Interface substitutions in a minibinder against a Bacillales MutT/Nudix family protein

The surface covered by the binder on its target, a MutT/Nudix family protein from Bacillales, consisted mostly of loops, with hydrophobic side chains bordered by lysines and arginines. The 81-residue minibinder lay against it through its first and third helices. All structures and effects on binding were computed, not measured.

Target sequence: MNAVNTIGCFTIVENDEGKILLVKRKDVPLWDLPGGRLDKHEHPETCAIREMKEETGYHVSIERKIGEYYQPDCRDMQYIYTGKLLGGEPLKEGDETAKIGWFHPSRLPLFMVPHRRKQINHFSKQPSTLIKETLITPYVIKLLRKRV

Starting binder sequence: SEQEEPDQAHLALQEERVGDALEAAFMRWRGTGDARQLRRDLRAIKRRGMAAVAGLPAEKRRQLREDLETANRDILDYVDQ

The predicted pose of the binder on its target:
Amino acid sequence: MNAVNTIGCFTIVENDEGKILLVKRKDVPLWDLPGGRLDKHEHPETCAIREMKEETGYHVSIERKIGEYYQPDCRDMQYIYTGKLLGGEPLKEGDETAKIGWFHPSRLPLFMVPHRRKQINHFSKQPSTLIKETLITPYVIKLLRKRV
Amino acid sequence: SEQEEPDQAHLALQEERVGDALEAAFMRWRGTGDARQLRRDLRAIKRRGMAAVAGLPAEKRRQLREDLETANRDILDYVDQ
């Protein structure tokens, strides 16, 4: 438990229609939450805001952390935040993002990064306390980490 | 309605299972380069998914069919580029 190798920071943003912002990856055509790896000496909320801007062009403020999800196989911690859309211009394509899209939580893409569906479902149930959960690292994520 | 919640839970379970199967099929293709096998896998996944929801209302069956078609198109567009 003491040896966390990486921290990922991801943000759920809901629009006025109740749709969730997702990004389609370039390296594997899976849909994901906007987010990414925490940089050295970076605060997690700063990471979440930075990754959102880089991947989508949107500016957000962080409302709260809803969950901490740990994957012991690769010692990876994932922080899931909620955010409020402040502005910005949506990118059509980024360096790591093929495209962005807005999806109702009941109509999420079938081809998504594993566990993201679970994490969004947790958000939809409006949890009152921070979720802490241990996840099994999916095979596709192990491959993405090796090839990157 | 009383039946809506169980039907939605059934659909959500099948969506999760289909997603796992799509991931597995894609990763097999990535390891082998065998696009013909990938296309066979995608057809089989769609067939099994539709069979698993055959007892659901037409709207939910249509929802899964459309989402499978979208996922298959997205995967094949990536593979064919």
């Amino acid at each position: 438990m003491n040896a966390v190798n990486t921290i990922g920071c991801f943000t759920i943003v809901e629009n006025d229609e109740g749709k969730i912002l997702l990004v389609k990856r370039k390296d594997v055509p899976l849909w994901d939450l906007p987010g990414g790896r925490l940089d050295k000496h970076e605060h997690p909320e700063t990471c979440a805001i930075r990754e959102m801007k880089e991947e989508t062009g949107y500016h957000v403020s962080i409302e709260r952390k809803i969950g901490e999800y740990y994957q012991p196989d690769c010692r990876d911690m994932q922080y899931i935040y909620t955010g409020k859309l402040l502005g910005g211009e949506p990118l059509k394509e980024g360096d790591e993002t093929a495209k962005i899209g807005w999806f109702h939580p009941s109509r999420l893409p079938l081809f998504m990064v594993p566990h993201r569906r679970k994490q969004i479902n947790h958000f939809s149930k409006q949890p009152s306390t921070l979720i802490k959960e241990t996840l099994i690292t999916p095979y596709v994520i192990k491959l993405l980490r090796k090839r990157v | 309605s009383e039946q809506e919640e169980p039907d939605q839970a059934h659909l959500a379970l099948q969506e999760e299972r289909v997603g796992d199967a799509l991931e597995a099929a894609f990763m097999r293709w990535r390891g082998t380069g065998d696009a013909r096998q990938l296309r066979r896998d995608l057809r089989a996944i769609k067939r099994r998914g539709m069979a698993a929801v055959a007892g659901l209302p037409a709207e939910k069956r249509r929802q899964l069919r459309e989402d499978l078609e979208t996922a298959n198109r997205d995967i094949l567009d990536y593979v064919d580029q």

Each design was built on and compared with the baseline, the best sequence up to that point. Substitutions always refer to the binder.

Incorporating Asp67Tyr was predicted to reduce affinity sharply. Asp67, in helix 3, had formed a salt bridge with target Arg107 and rested against target Leu110. The variant could not be placed reliably, possibly because tyrosine removed the charge and added bulk.

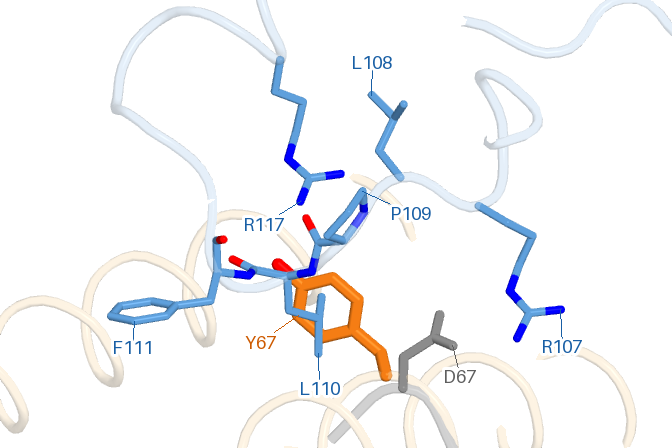
Asp67Tyr overlaid on the earlier pose near target Arg107 and Leu110, with the old side chain gray, the new one orange and target residues blue. The close-ups each come from a single predicted structure, whose polar contacts are dashed; the text goes by what most predictions agree on, which may be fewer bonds.

In the Glu15Asp and Gly19Asn variant, the modelled association was far weaker than in the baseline. In helix 1, Glu15 had paired with target Arg117 and touched target Leu110, which Gly19 only grazed. No dependable complex emerged, and the shorter acid, the larger residue at 19, or both could have been responsible.

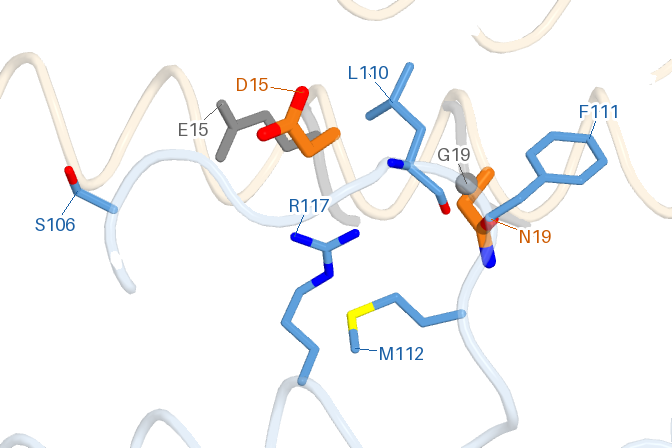
Glu15Asp and Gly19Asn near target Leu110 and Arg117.

Predicted binding under Asp67Glu was impaired. Glutamate kept the contact with target Leu110 but lost the salt bridge to target Arg107. Since the charge was unchanged, the pairing appeared to depend on aspartate's shorter reach.

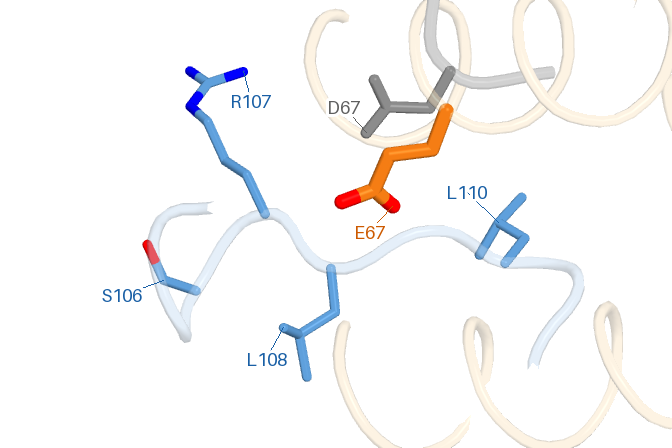
Asp67Glu beside target Arg107 and Leu110.

When the binder took on Leu22Ile and Gln63Met, its computed engagement fell steeply, leaving no trustworthy placement. Leu22, in helix 1, had lain against target Leu110 and Phe111, while Gln63, in helix 3, had touched target Arg107 and hydrogen-bonded to the backbone of target Ser106. The effects of altered branching and a lost amide could not be separated.

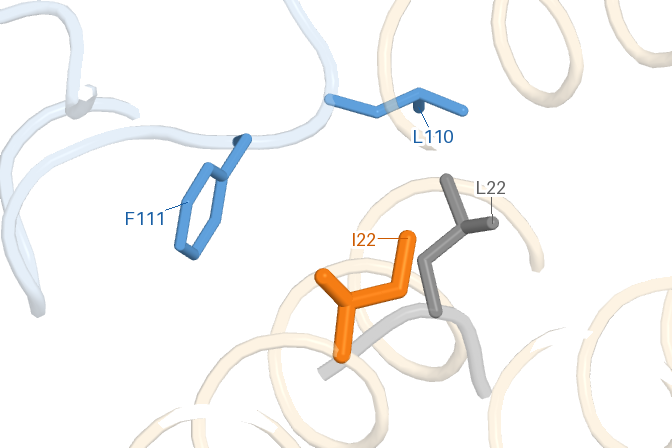
Leu22Ile beside target Leu110 and Phe111.

Introducing Gly19Tyr and Leu68Phe was expected to lower affinity greatly. Both original residues faced target Leu110, Gly19 marginally and Leu68 directly from helix 3. Two aromatic rings may have crowded this spot, although the complex was too uncertain to show it.

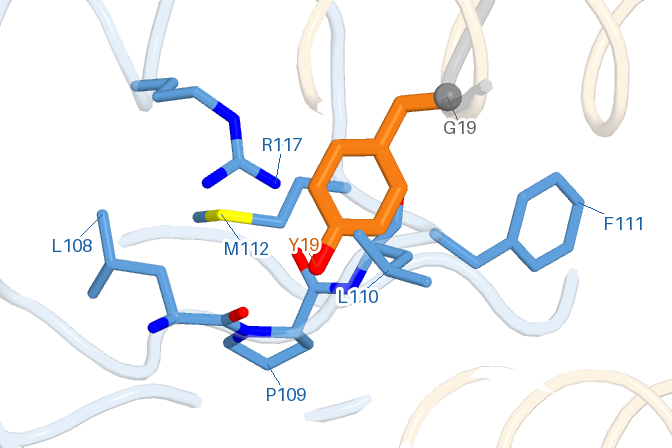
Gly19Tyr overlaid on the earlier pose near target Leu110 and Phe111.

In the Phe26Gln and Arg30Ala variant, predicted binding was much weaker, with no settled arrangement. Phe26, in helix 1, had spanned target Val28, Pro29 and Phe111, whereas Arg30 had sat near the like charge of target Arg147. Losing the hydrophobic ring plausibly outweighed any relief from repulsion, but neither substitution was tested alone.

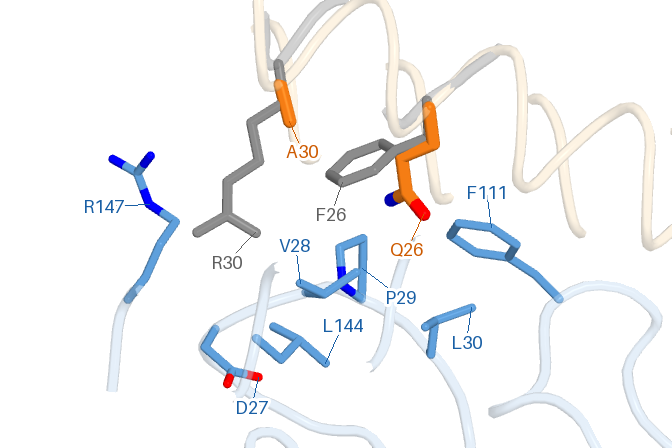
Phe26Gln and Arg30Ala overlaid on the earlier pose near target Val28, Pro29, Phe111 and Arg147.

Modelled binding under Phe26Met and Gln63Trp was severely impaired. A flexible chain replaced the ring beside target Phe111, and a bulky indole replaced the amide bonded to target Ser106. Without a reliable structure, either remained a possible cause.

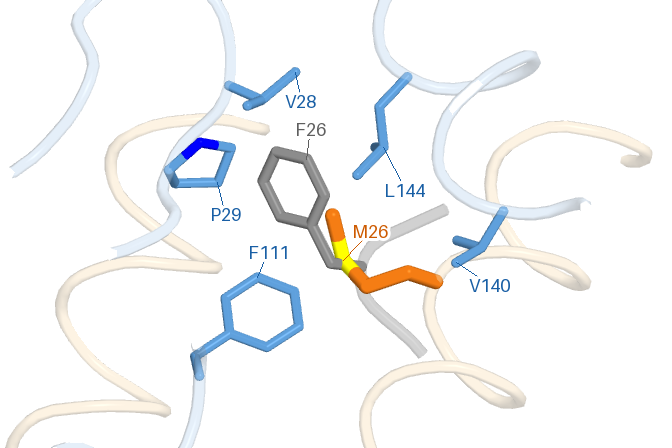
Phe26Met near target Val28, Pro29 and Phe111.

When the binder took on Asp74Glu, its predicted engagement was enhanced. Asp74, in helix 3, had leaned on target Lys24 and formed a salt bridge with it. Glutamate kept the bridge and added a hydrogen bond to target Trp31, probably because the extra methylene extended its reach. This design became the baseline.

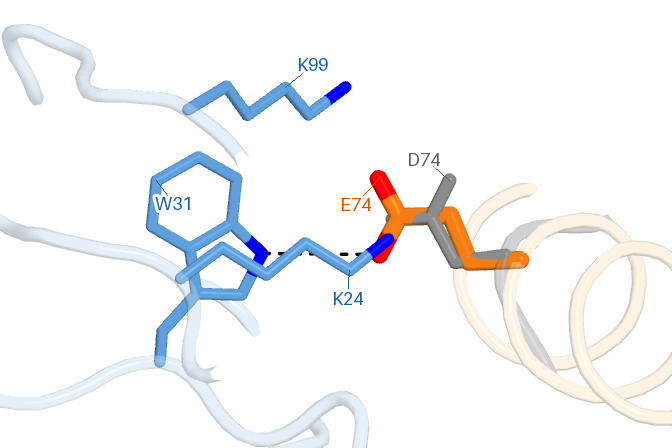
Asp74Glu with target Lys24, Trp31 and Lys99.

Incorporating Gln63Leu was predicted to reduce affinity. Leucine still lay against target Arg107, but its nonpolar side chain could not hydrogen-bond to the backbone of target Ser106, which likely accounted for the decline.

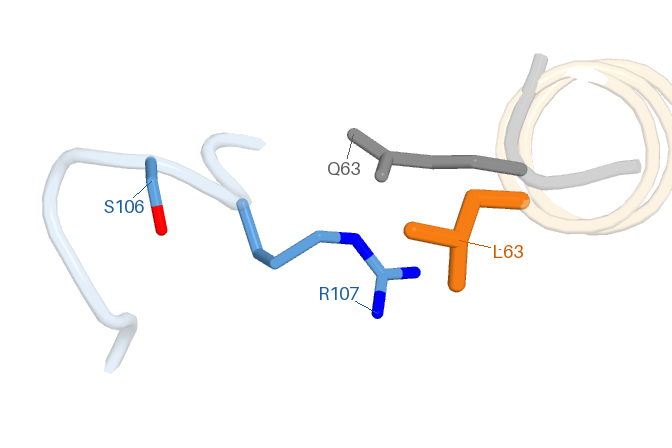
Gln63Leu beside target Ser106 and Arg107.

In the Leu22Arg variant, the computed association was far weaker than in the baseline, and no credible complex formed. Leucine had met target Leu110 and Phe111, nonpolar partners that would presumably offer a buried charge no compensation.

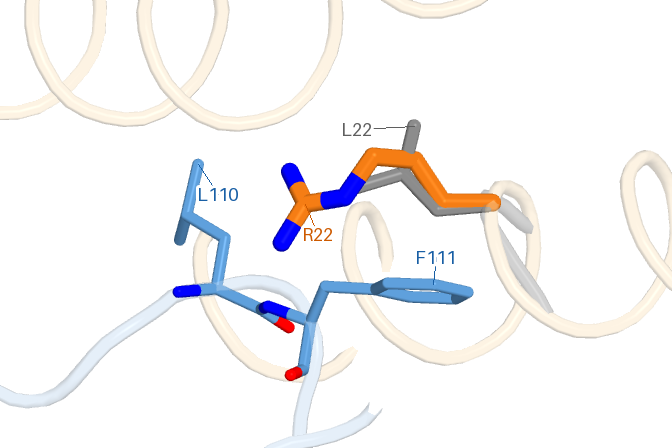
Leu22Arg overlaid on the earlier pose beside target Leu110 and Phe111.

Predicted binding under Glu74Gly was heavily impaired, and the binder's position became uncertain. Glycine had no side chain to maintain the links to target Lys24 and Trp31, and its flexibility may also have destabilized helix 3.

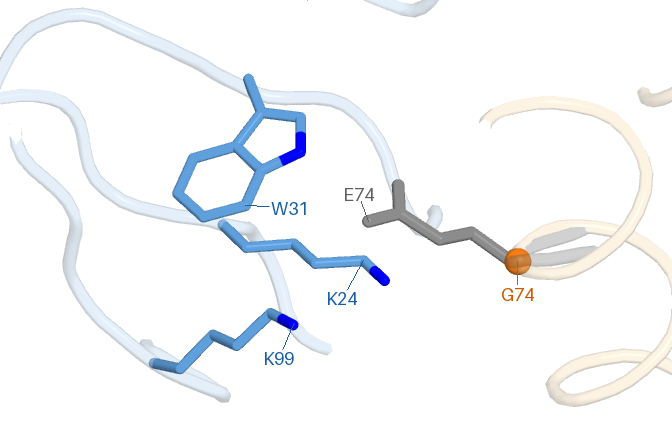
Glu74Gly overlaid on the earlier pose near target Lys24, Trp31 and Lys99.

With Ile75Lys, the binder was expected to engage the target much less well. Ile75, in helix 3, had made hydrophobic contact with target Phe111. The variant gave no dependable structure, but a charged amine seemed a poor substitute at that nonpolar spot.

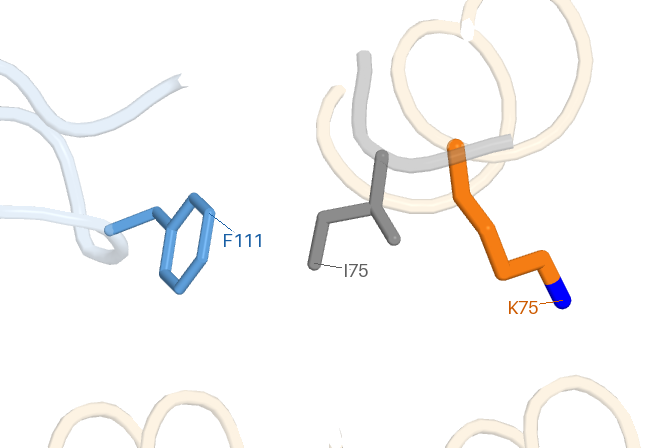
Ile75Lys overlaid on the earlier pose beside target Phe111.

Introducing Leu22Phe and Leu64Ile cut predicted affinity drastically, leaving the binding mode unresolved. Both leucines had contacted target Leu110, from helices 1 and 3 respectively, and Leu22 also reached target Phe111. Both replacements were hydrophobic, which suggested that shape mattered at one or both positions.

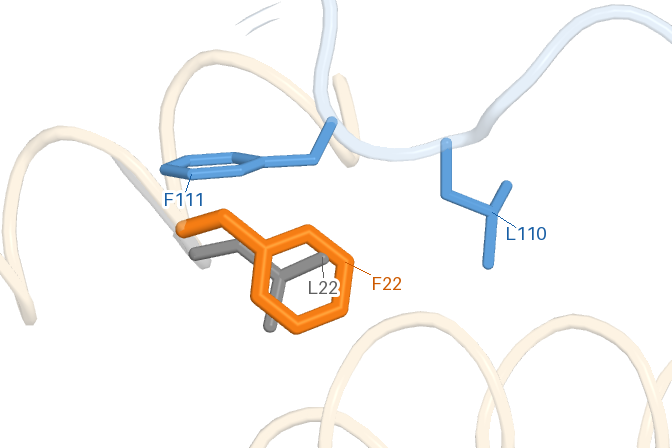
Leu22Phe overlaid on the earlier pose beside target Leu110 and Phe111.

In the Glu23His variant, modelled binding was stronger than in the baseline. Glu23, in helix 1, had lain against target Phe111, Pro114 and Val140. Histidine kept the first two and exchanged Val140 for target Ile141, while binder Met27 gained contact with target Leu144. A largely neutral ring probably suited these nonpolar surroundings better than a carboxylate. Glu23His was carried forward alongside Asp74Glu.

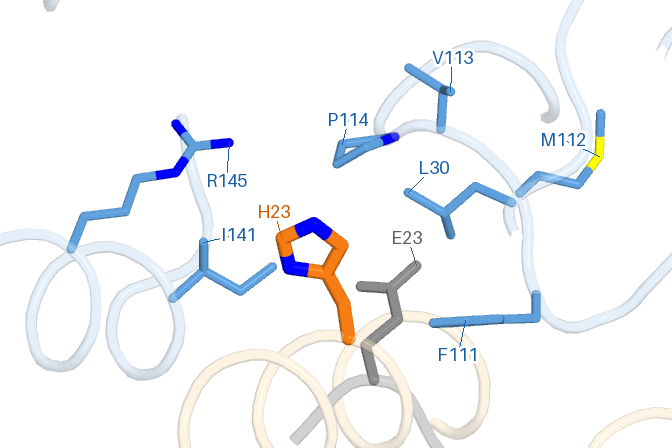
Glu23His among target Phe111, Pro114 and Ile141.

Predicted binding under Thr32Glu was essentially preserved. Thr32, in helix 1, had no lasting target contact, whereas glutamate formed a salt bridge with target Arg147. Binder Met27, however, lost its contact with target Leu144. The two effects may have cancelled, or the peripheral bridge may have been worth little. The substitution was not kept.

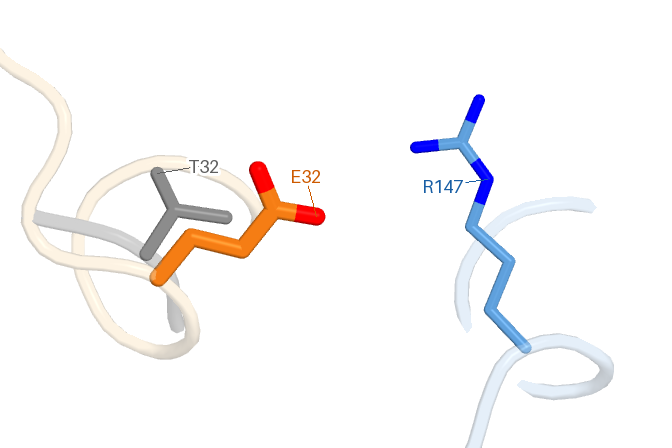
Thr32Glu beside target Arg147.

When the binder took on Gln8Met and Phe26Val, its computed engagement was impaired. Gln8 had only brushed target Ser106, and methionine made no persistent contact. Valine retained target Phe111 but no longer reached target Val28 or Pro29, and Val28 now met binder Arg30 instead of binder Tyr78. The smaller side chain at 26 was the likelier cause, though it was not isolated.

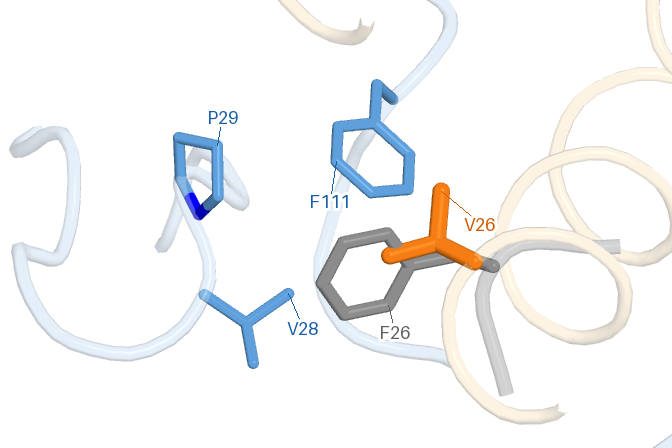
Phe26Val near target Val28, Pro29 and Phe111.

Incorporating Glu15Arg and Tyr78Phe was predicted to boost affinity. Arg15 gave up the salt bridge to target Arg117 but kept target Leu110, hydrogen-bonded to the backbone of target Leu108 and lay along target Arg107 despite their like charges. Phe78, in helix 3, lost the hydrogen bond to the backbone of target Asp27 while still covering target Asp27, Val28 and Pro29. Elsewhere, binder Val18 gained contact with target Leu110, binder Phe26 lost target Val28, and binder Gln63 lost its bond to target Ser106. Closer packing around Leu110 may have outweighed these losses, but neither substitution could be credited alone. Both entered the baseline.

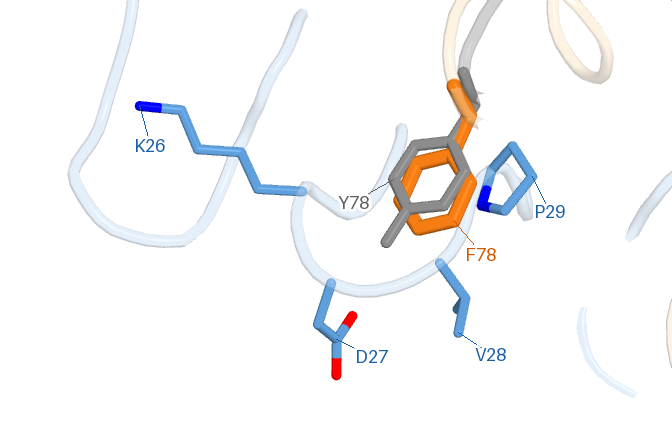
Tyr78Phe beside target Asp27, Val28 and Pro29.

In the Leu68Ile variant, the modelled association was about as strong as in the baseline. Isoleucine maintained the contact with target Leu110, although binder Val18 lost its own. Position 68 apparently tolerated an aliphatic residue of the same size, and the baseline kept leucine.

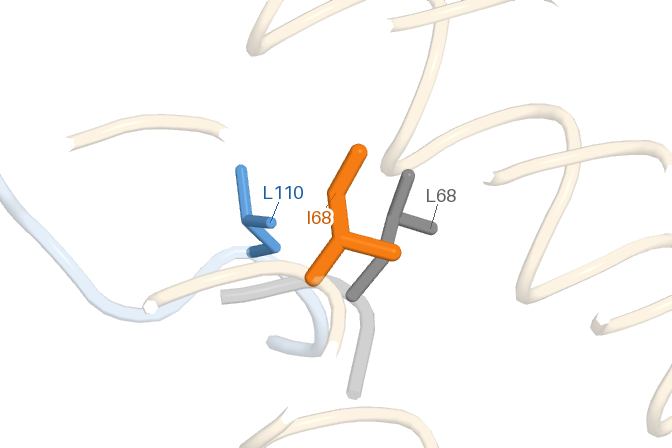
Leu68Ile beside target Leu110.

Predicted binding under Gln8Ile and Gln63Met was roughly preserved. Ile8 lost the faint contact with target Ser106, while Met63 stayed against target Arg107 and added a hydrogen bond to it through the binder backbone. Binder Arg15 came near the like charge of target Arg117, and binder Met27 lost target Leu144. Replacing Gln63 may have cost little because its bond to Ser106 was already absent. Neither substitution was retained.

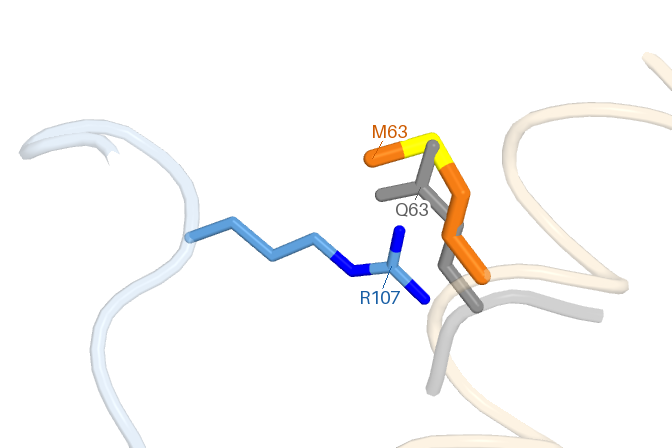
Gln63Met beside target Arg107.

The best design overall combined Glu15Arg, Glu23His, Asp74Glu and Tyr78Phe. It was predicted to bind far better than the starting binder, with a confidently modelled interface.

Final binder sequence: SEQEEPDQAHLALQRERVGDALHAAFMRWRGTGDARQLRRDLRAIKRRGMAAVAGLPAEKRRQLREDLETANREILDFVDQ

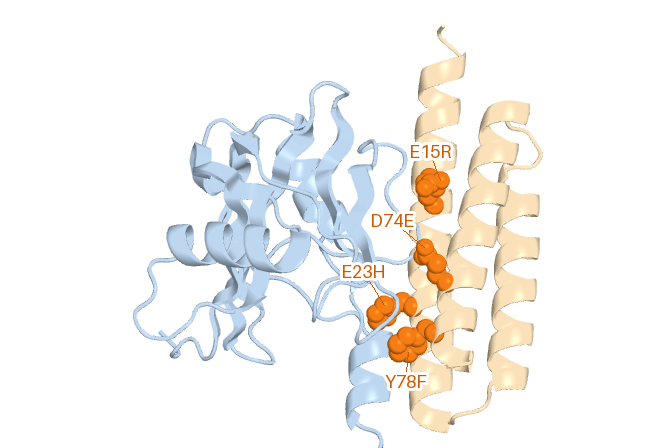
The final complex, with the target pale blue, the binder pale orange and side chains that differ from the start as orange spheres.

The predictions favored a closely fitted hydrophobic cover over target Leu110 and Phe111, supplied by aliphatic residues at binder positions 18, 22, 64, 68 and 75 and by phenylalanine at 26. Histidine was preferred to glutamate at 23, beside target Pro114 and Ile141. Arginine at 15 and phenylalanine at 78 were favored as a pair, the latter covering the target loop from Asp27 to Pro29. The basic border called for acids of suitable length: aspartate at 67 for target Arg107, and glutamate at 74 for target Lys24, Trp31 and, in the final model, Lys99. The predictions argued against positive charge at 22 or 75, removal of either acid, and leucine at 63 while glutamine there still bonded to the target backbone. Less directly, paired substitutions warned against giving up the ring at 26 or adding aromatic bulk around target Leu110.